# Substitutions in a minibinder against ribonuclease P protein component 2

The target is ribonuclease P protein component 2 from a Methanosarcinales archaeon.

Target sequence: MVMRLLPSLRERRRYLAFEMLSENAITRRDFNRELERGALSLLGDSGASECRMSLLLFDGAQGKGRGWGIIRCVHTHTLETRAAIATICEVGGSRVAVRVIGTSGTVKGAKRFFD

Starting binder sequence: DIYDLLLIVFKKQKAKGVDYDDEIVVEIIEKQWEKLGENGDYEKIADQIIEVAAKGYSNDKFKAELKKLVENQ

Here is the predicted structure of the unmutated complex.
Amino acid sequence: MVMRLLPSLRERRRYLAFEMLSENAITRRDFNRELERGALSLLGDSGASECRMSLLLFDGAQGKGRGWGIIRCVHTHTLETRAAIATICEVGGSRVAVRVIGTSGTVKGAKRFFD
Amino acid sequence: DIYDLLLIVFKKQKAKGVDYDDEIVVEIIEKQWEKLGENGDYEKIADQIIEVAAKGYSNDKFKAELKKLVENQ
Repeated sequence: MVMRLLPSLRERRRYLAFEMLSENAITRRDFNRELERGALSLLGDSGASECRMSLLLFDGAQGKGRGWGIIRCVHTHTLETRAAIATICEVGGSRVAVRVIGTSGTVKGAKRFFD
Repeated sequence: DIYDLLLIVFKKQKAKGVDYDDEIVVEIIEKQWEKLGENGDYEKIADQIIEVAAKGYSNDKFKAELKKLVENQ
């Protein structure tokens, strides 16, 4: 008999693709700090930790005031993660507008939103 | 930071039209290349990753070859 991991023991992930408009180029470090701040403010330590957010991809130096990225979270906390992203309106003193443009269960699927 | 490497790999993948299992690349970078930090030559490493990806290996073989790349750094 083949032993299988229970679904609750296998981490299922969601990938949120987002675009960003900004006054200035935004570093990955500064954006990630604002994401963490927003998550903590909105959800508390326990809630933020449960999302298991990772900023996988971020390019805030494309020029013309445009950036993009992909945030990974667990599938059960996609709404909380989107809410944390929605708190971001300023990064490193620069005004930003962040918009989630799609979600996917795979990194490849999330990347397709930027075609 | 090691996610800068991931970004370079994704940009090269898009530019060259190479297909691979993204989750394998993310896993290898996060778990096995983490200690390269800011001191790695990310452009060279990304070129090497893309070269392996272009060979069209199965997922198991691809993962094994990427692990060999880590060991040779």

All structures here are computed, and each effect on binding is a judgment drawn from a predicted interface, not a measurement.

## The binder's loop and second helix

As a result of Tyr20Asp, predicted affinity falls sharply from that of the starting design, the first baseline. Tyr20 lies in the binder's loop and only grazes the target's Lys108 and Lys111. Aspartate might seem suited to these lysines, yet the mutant cannot be placed reliably on the target. The ring may support the binder's own structure, though the contacts do not show this.

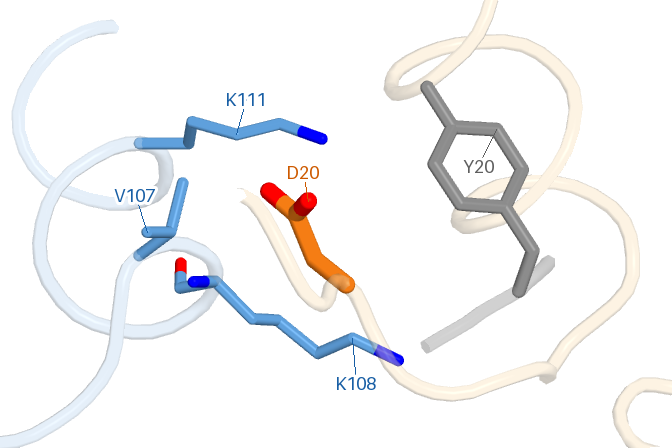
Tyr20Asp overlaid on the baseline pose near Val107, Lys108 and Lys111, with the old side chain gray, the new one orange and target residues blue. Only one of the repeated predictions is pictured each time, with dashes for its possible hydrogen bonds; the text counts only contacts that most of the models share.

Under Val26Ile, the binder's predicted affinity moves upward. Val26, in the second helix, makes only glancing contact with the target's Leu56 and Arg72, whereas isoleucine rests against the target's Val107. The extra carbon probably lets the side chain reach nonpolar surface while keeping its branched shape. This mutant becomes the baseline.

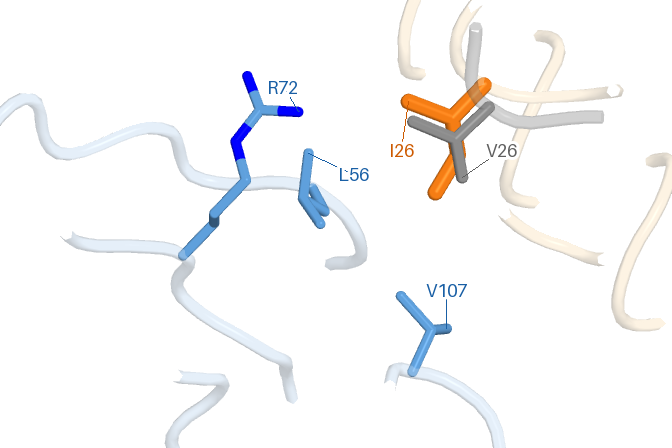
Val26Ile with target residues Leu56, Arg72 and Val107.

## The aromatic residues of the first helix and their partners

Tyr3Phe seems, in the model, to hurt binding badly. Both rings lie against the target's Arg28 and Leu56, and the binder's Ile26 even gains contact with Leu56. These contacts do not explain the loss. Since only a hydroxyl is removed, that group presumably matters, perhaps by suiting the polar surroundings of Arg28. Tyr3 stays.

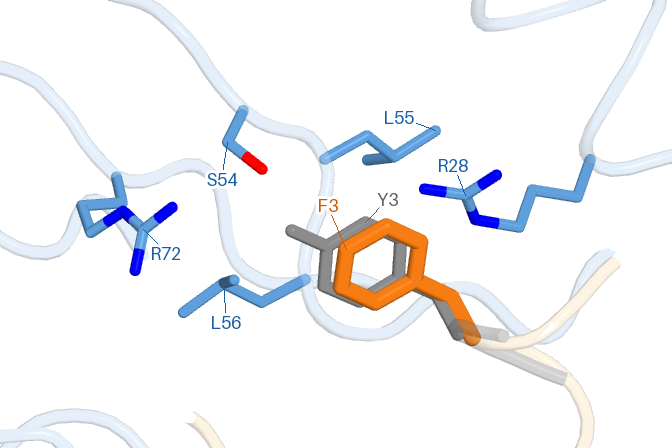
Tyr3Phe with target residues including Arg28, Leu56 and Arg72.

The predicted effect of Phe10Arg on binding, judged against the baseline, is a large reduction. The binder's Phe10 sits against the target's Leu57, Trp68 and Lys111, and with arginine there the model finds no dependable binding arrangement. A flexible, positive side chain is probably a poor replacement for a ring among nonpolar groups and next to a lysine.

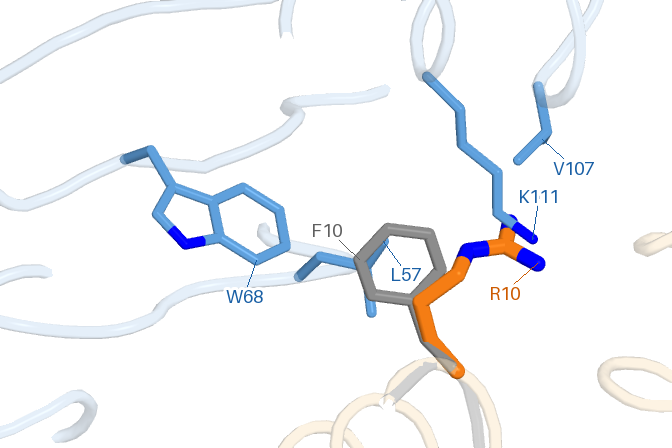
Phe10Arg overlaid on the baseline pose near the target's Leu57, Trp68 and Lys111.

With Phe10Leu, Glu23Arg and Ile26Tyr together, computed affinity drops steeply. The mutant gives up the ring at position 10, the glutamate that hydrogen-bonds to the target's Tyr15, and the isoleucine that meets the target's Val107. Its placement is uncertain, and any of the three substitutions could be responsible.

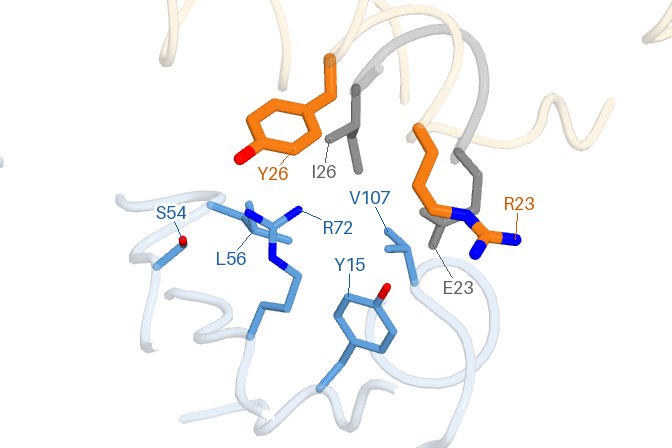
Ile26Tyr and Glu23Arg overlaid on the baseline pose near the target's Tyr15, Leu56, Arg72 and Val107.

## The charged rim and neighboring positions

Under Lys11Asn, Tyr20Trp and Glu30Trp, predicted affinity moves far downward. In the baseline, the binder's Lys11 forms a salt bridge with the target's Asp59, its Glu30 forms another with Arg72, and its Tyr20 brushes Lys111. Neutral replacements cannot keep those charge pairs, which may be why no convincing complex emerges. The role of the larger ring at position 20 cannot be separated out.

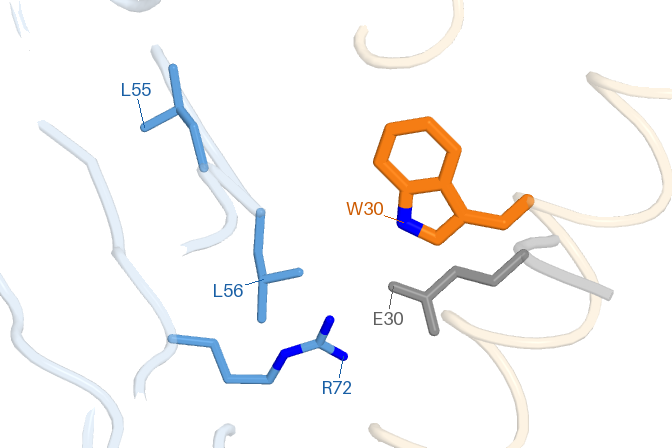
Glu30Trp with target residues Leu55, Leu56 and Arg72.

The combination of Asp4Pro, Lys11Ser and Asp22Phe seems to hurt modelled binding severely. The binder's Asp22 normally lies against the target's Val107 and pairs with Lys111, so this mutant removes that charge pair along with the one from Lys11 to Asp59. Asp4 only skims the target's Arg28, but proline could disturb the first helix. The model cannot settle on a bound position, and the causes remain entangled.

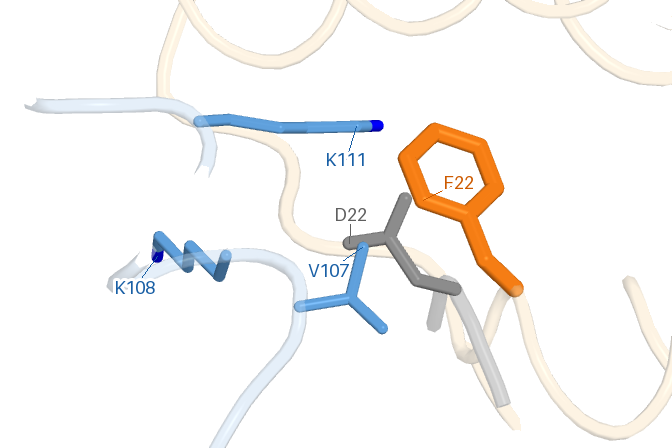
Asp22Phe overlaid on the baseline pose near the target's Val107, Lys108 and Lys111.

Judged against the baseline, the computed effect of Asp1Ser, Leu6Phe and Gln13Glu is a large reduction in binding. In the baseline, the binder's Asp1 makes a salt bridge with the target's Arg28, Leu6 covers Leu56 and Leu57, and Gln13 lightly meets Lys111. The mutant has no trustworthy docked structure. Lost charge at the terminus and crowding at position 6 are both plausible, and an acid near Lys111 does not rescue the set.

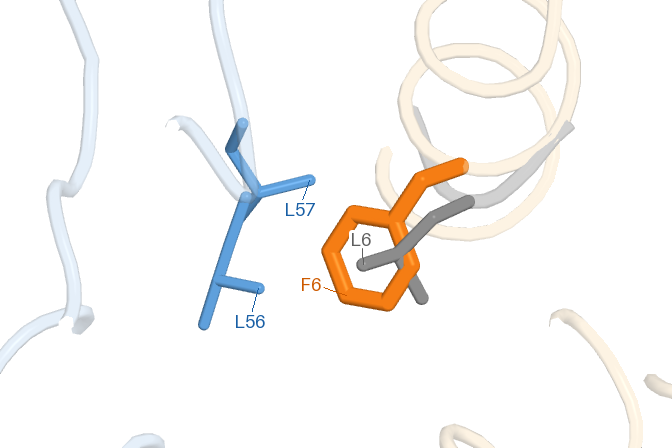
Leu6Phe overlaid on the baseline pose near the target's Leu56 and Leu57.

As a result of Asp1Val alone, predicted affinity decreases greatly. The binder's Asp1 both leans on the target's Arg28 and forms a salt bridge with it, while valine keeps only a faint contact. This suggests that the acid helps anchor the interface, even at the very end of the chain. Asp1 is retained.

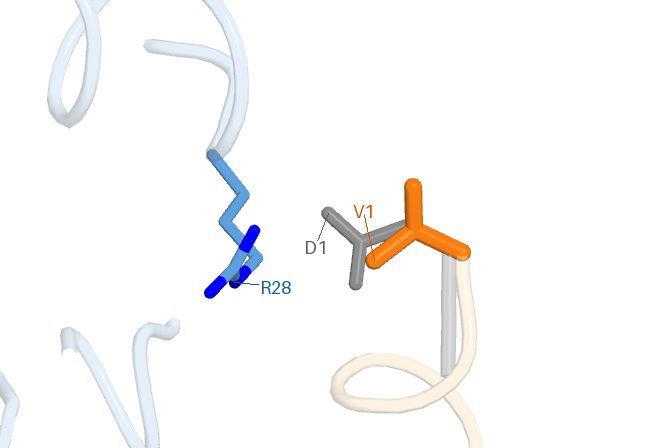
Asp1Val with the target's Arg28.

## The first helix along the target's sheet

Under Leu6His, Phe10Leu and Glu30Asp, modelled affinity falls a long way. Histidine brings polarity to the position facing the target's Leu56 and Leu57, and leucine removes the ring beside Trp68. Aspartate keeps the charge that pairs with the target's Arg72 but shortens its reach. With no reliable complex to inspect, these remain untested explanations.

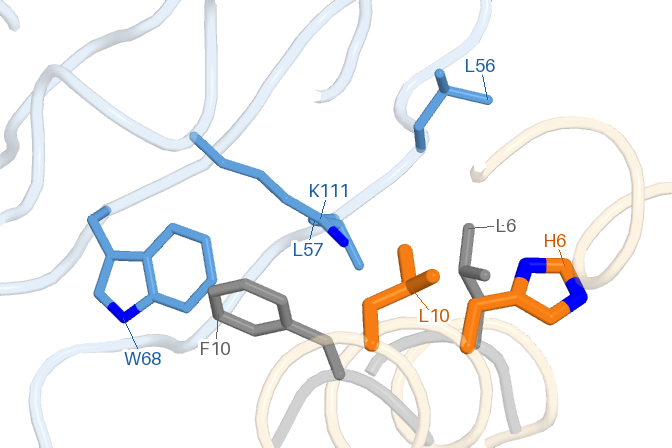
Phe10Leu and Leu6His overlaid on the baseline pose near the target's Leu56, Leu57, Trp68 and Lys111.

Leu6Met, Leu7His and Lys11Leu together seem, by prediction, to hurt binding greatly. Met6 keeps the target's Leu56 but loses Leu57. Leu7 spans the target's Leu57, Asp59 and Trp68, whereas His7 retains only Trp68. Leu11 loses the salt bridge to Asp59 and finds no lasting partner. The first helix thus holds less of the target's strand, a likely reason for the decline, though no single substitution can be blamed.

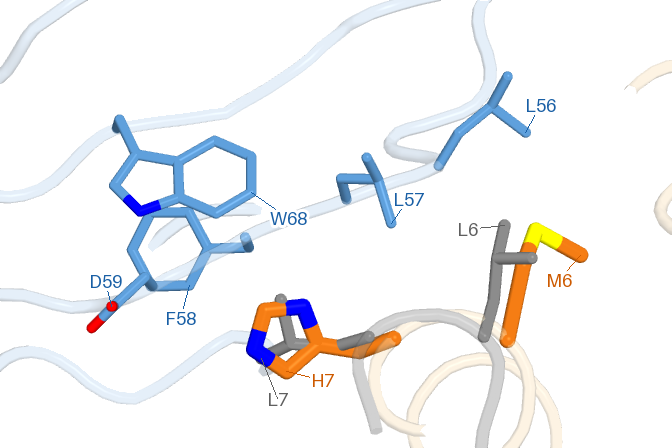
Leu7His and Leu6Met with target residues including Leu56, Leu57, Asp59 and Trp68.

The predicted effect of Leu6Ile is a reduction in binding relative to the baseline. Leucine reaches both Leu56 and Leu57 of the target, but isoleucine reaches only Leu57. The binder's Ile26 picks up Leu56, evidently without making up the difference. The two isomers are similarly hydrophobic, so shape appears to matter here, with leucine's branch farther from the backbone covering the pair better.

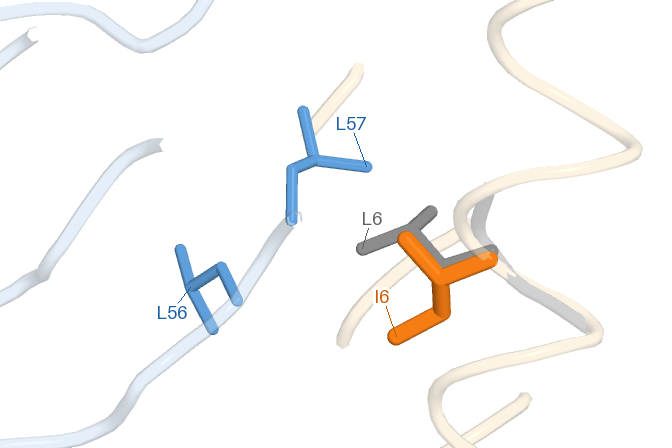
Leu6Ile with the target's Leu56 and Leu57.

As a result of Gln13Tyr, computed affinity decreases markedly. The binder's Gln13 hydrogen-bonds to the target's Lys111 in the starting design but only brushes it in the baseline. With tyrosine, the binder's position on the target becomes uncertain. A bulky ring may fit this edge poorly, although so light a contact says little about the cause.

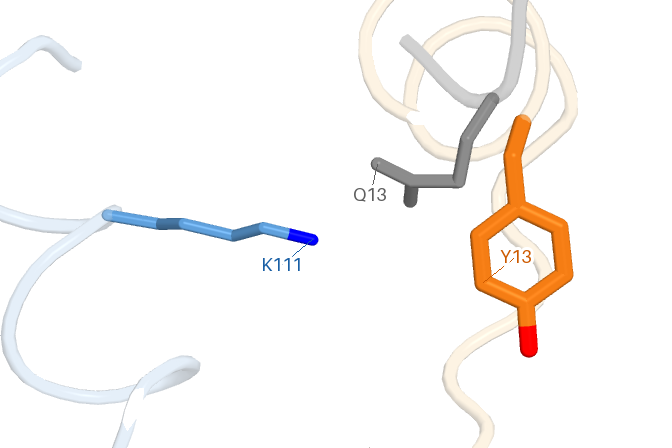
Gln13Tyr overlaid on the baseline pose near the target's Lys111.

Under Asp4Ala, predicted affinity moves strongly downward. The binder's Asp4 has only marginal contact with the target's Arg28, yet the alanine mutant yields no credible complex. The contacts do not account for this. Negative charge may help through longer-range attraction to Arg28, or by stabilizing the start of the helix, where acidic residues are generally favorable.

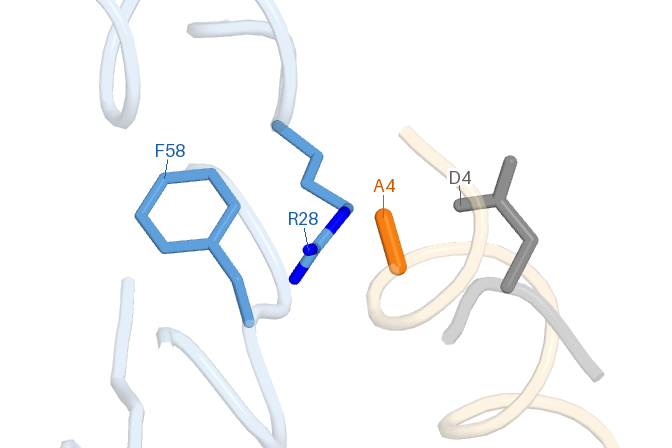
Asp4Ala overlaid on the baseline pose near the target's Arg28 and Phe58.

Tyr3Ile, Leu7His and Phe10Gln jointly seem to do great harm to modelled binding. These positions line one face of the binder's first helix, running from the target's Arg28 and Leu56 across Leu57 to Trp68 and Lys111. The mutant loses both rings and makes positions 7 and 10 more polar, and the model cannot dock it with confidence. Disruption of this largely nonpolar face is the likely cause.

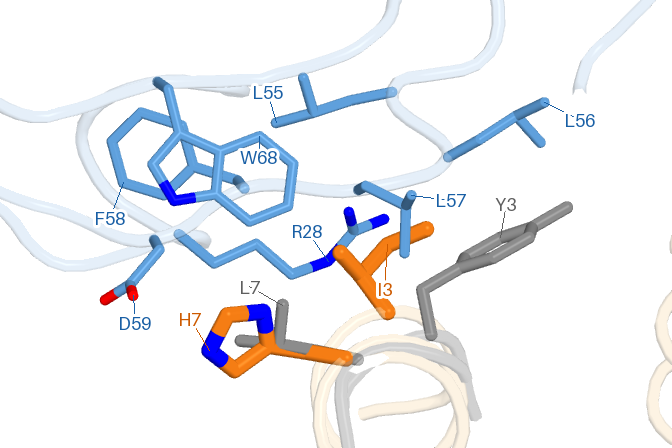
Tyr3Ile and Leu7His overlaid on the baseline pose near the target's Arg28, Leu56, Leu57, Asp59 and Trp68.

Against the baseline, the expected effect of Leu7Arg is a reduction in binding. Arginine might be thought a partner for the target's Asp59, but it merely grazes Leu57 and Phe58. Leucine's close contacts with Leu57, Asp59 and Trp68 disappear, as does the salt bridge from the binder's Lys11 to Asp59. A compact nonpolar group seems to serve better here, and may help keep Lys11 beside its partner.

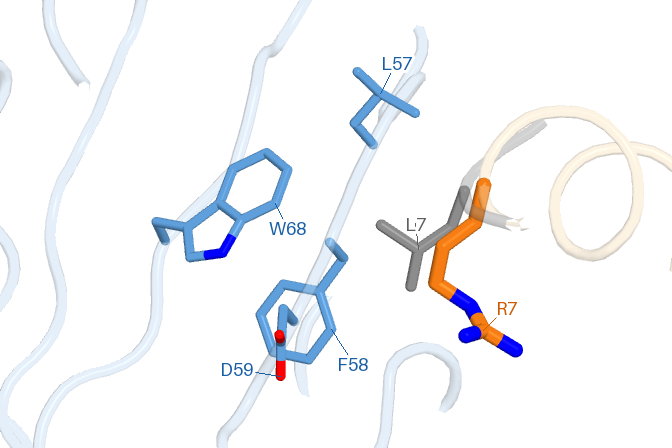
Leu7Arg with the target's Leu57, Phe58, Asp59 and Trp68.

## Both helices and the loop between them

With Leu6Gly, Leu7Phe and Ile26Thr, predicted affinity falls steeply, and no bound arrangement is well supported. Glycine removes the side chain covering the target's Leu56 and Leu57 and tends to destabilize helices. Phenylalanine adds bulk beside the target's Trp68, while threonine puts a hydroxyl where isoleucine meets Val107. Their separate effects are unknown.

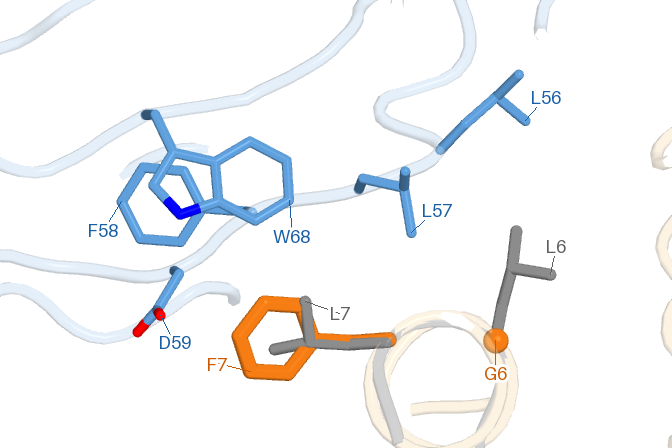
Leu7Phe and Leu6Gly overlaid on the baseline pose near the target's Leu56, Leu57, Asp59 and Trp68.

Under Ile2Lys, Phe10Tyr and Asp21Asn, predicted affinity moves upward. Tyr10 keeps the contacts that phenylalanine makes with the target's Leu57, Trp68 and Lys111, consistent with this site suiting an aromatic ring. Binder positions 2 and 21 have no persistent target contact before or after. Elsewhere, the binder's Glu23 trades its hydrogen bond to the target's Tyr15 for one to the backbone of Val107. The gain could come from that shift, from the new hydroxyl or from changes within the binder, so the credit belongs to the set. All three substitutions enter the baseline.

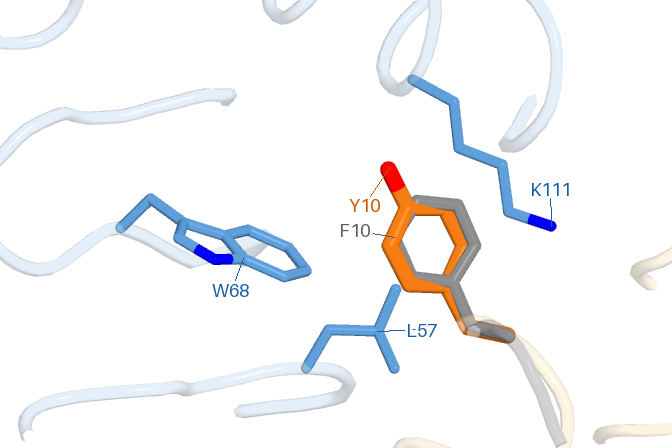
Phe10Tyr with the target's Leu57, Trp68 and Lys111.

Tyr3Gln, Leu6Met and Ile26Val together seem to weaken predicted binding greatly. Gln3 keeps the target's Arg28 but loses Leu56, and Met6 keeps Leu56 but loses Leu57. Ile26 rests on the target's Leu56 in this baseline, whereas valine only skims Leu56 and Arg72. A new salt bridge from the binder's Asp4 to Arg28 does not compensate, which suggests that covering the target's leucines matters more than adding this charge pair.

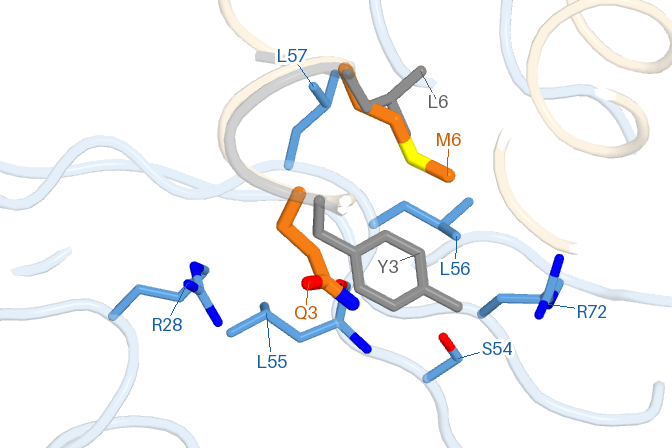
Tyr3Gln and Leu6Met with target residues including Arg28, Leu56 and Leu57.

## What the target wants from a binder

The best design overall carries Ile2Lys, Phe10Tyr, Asp21Asn and Val26Ile. It is predicted to bind better than the starting design, and its interface is modelled with confidence.

Final binder sequence: DKYDLLLIVYKKQKAKGVDYNDEIVIEIIEKQWEKLGENGDYEKIADQIIEVAAKGYSNDKFKAELKKLVENQ

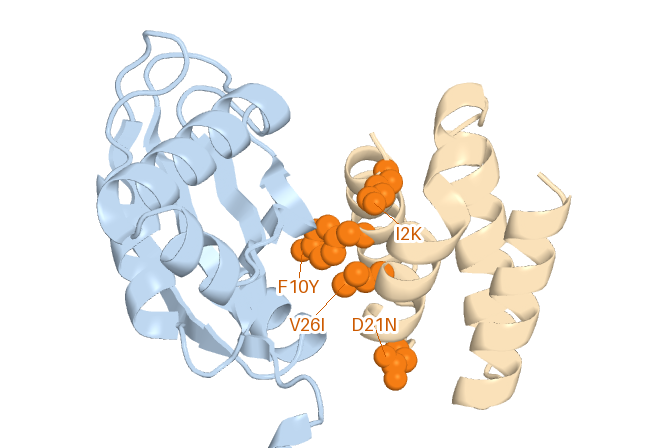
The final complex, with the target pale blue, the binder pale orange and side chains that differ from the start shown as orange spheres.

The predictions favor a closely fitted nonpolar face over the target's Leu56, Leu57 and Trp68. On the binder, this means tyrosine at position 3, leucines at 6 and 7, an aromatic ring at 10, and isoleucine rather than valine at 26. Small differences count, since removing the Tyr3 hydroxyl or moving the branch of Leu6 lowers predicted affinity.

Around that face, the predictions favor complementary charges. The binder's Asp1 pairs with the target's Arg28, Lys11 with Asp59, Asp19 with Lys108, Asp22 with Lys111, and Glu30 with Arg72. Of these, only Asp1 is tested alone. The binder's Gln13 and Glu23 add hydrogen bonds to the target's Lys111 and the backbone of Val107, respectively.

The predictions argue against arginine at binder positions 7 and 10, and against combinations that thin the nonpolar face or strip its neighboring charges. They also discourage treating a lightly contacting residue as free to change: Asp4Ala, Gln13Tyr and Tyr20Asp each carry a large computed cost.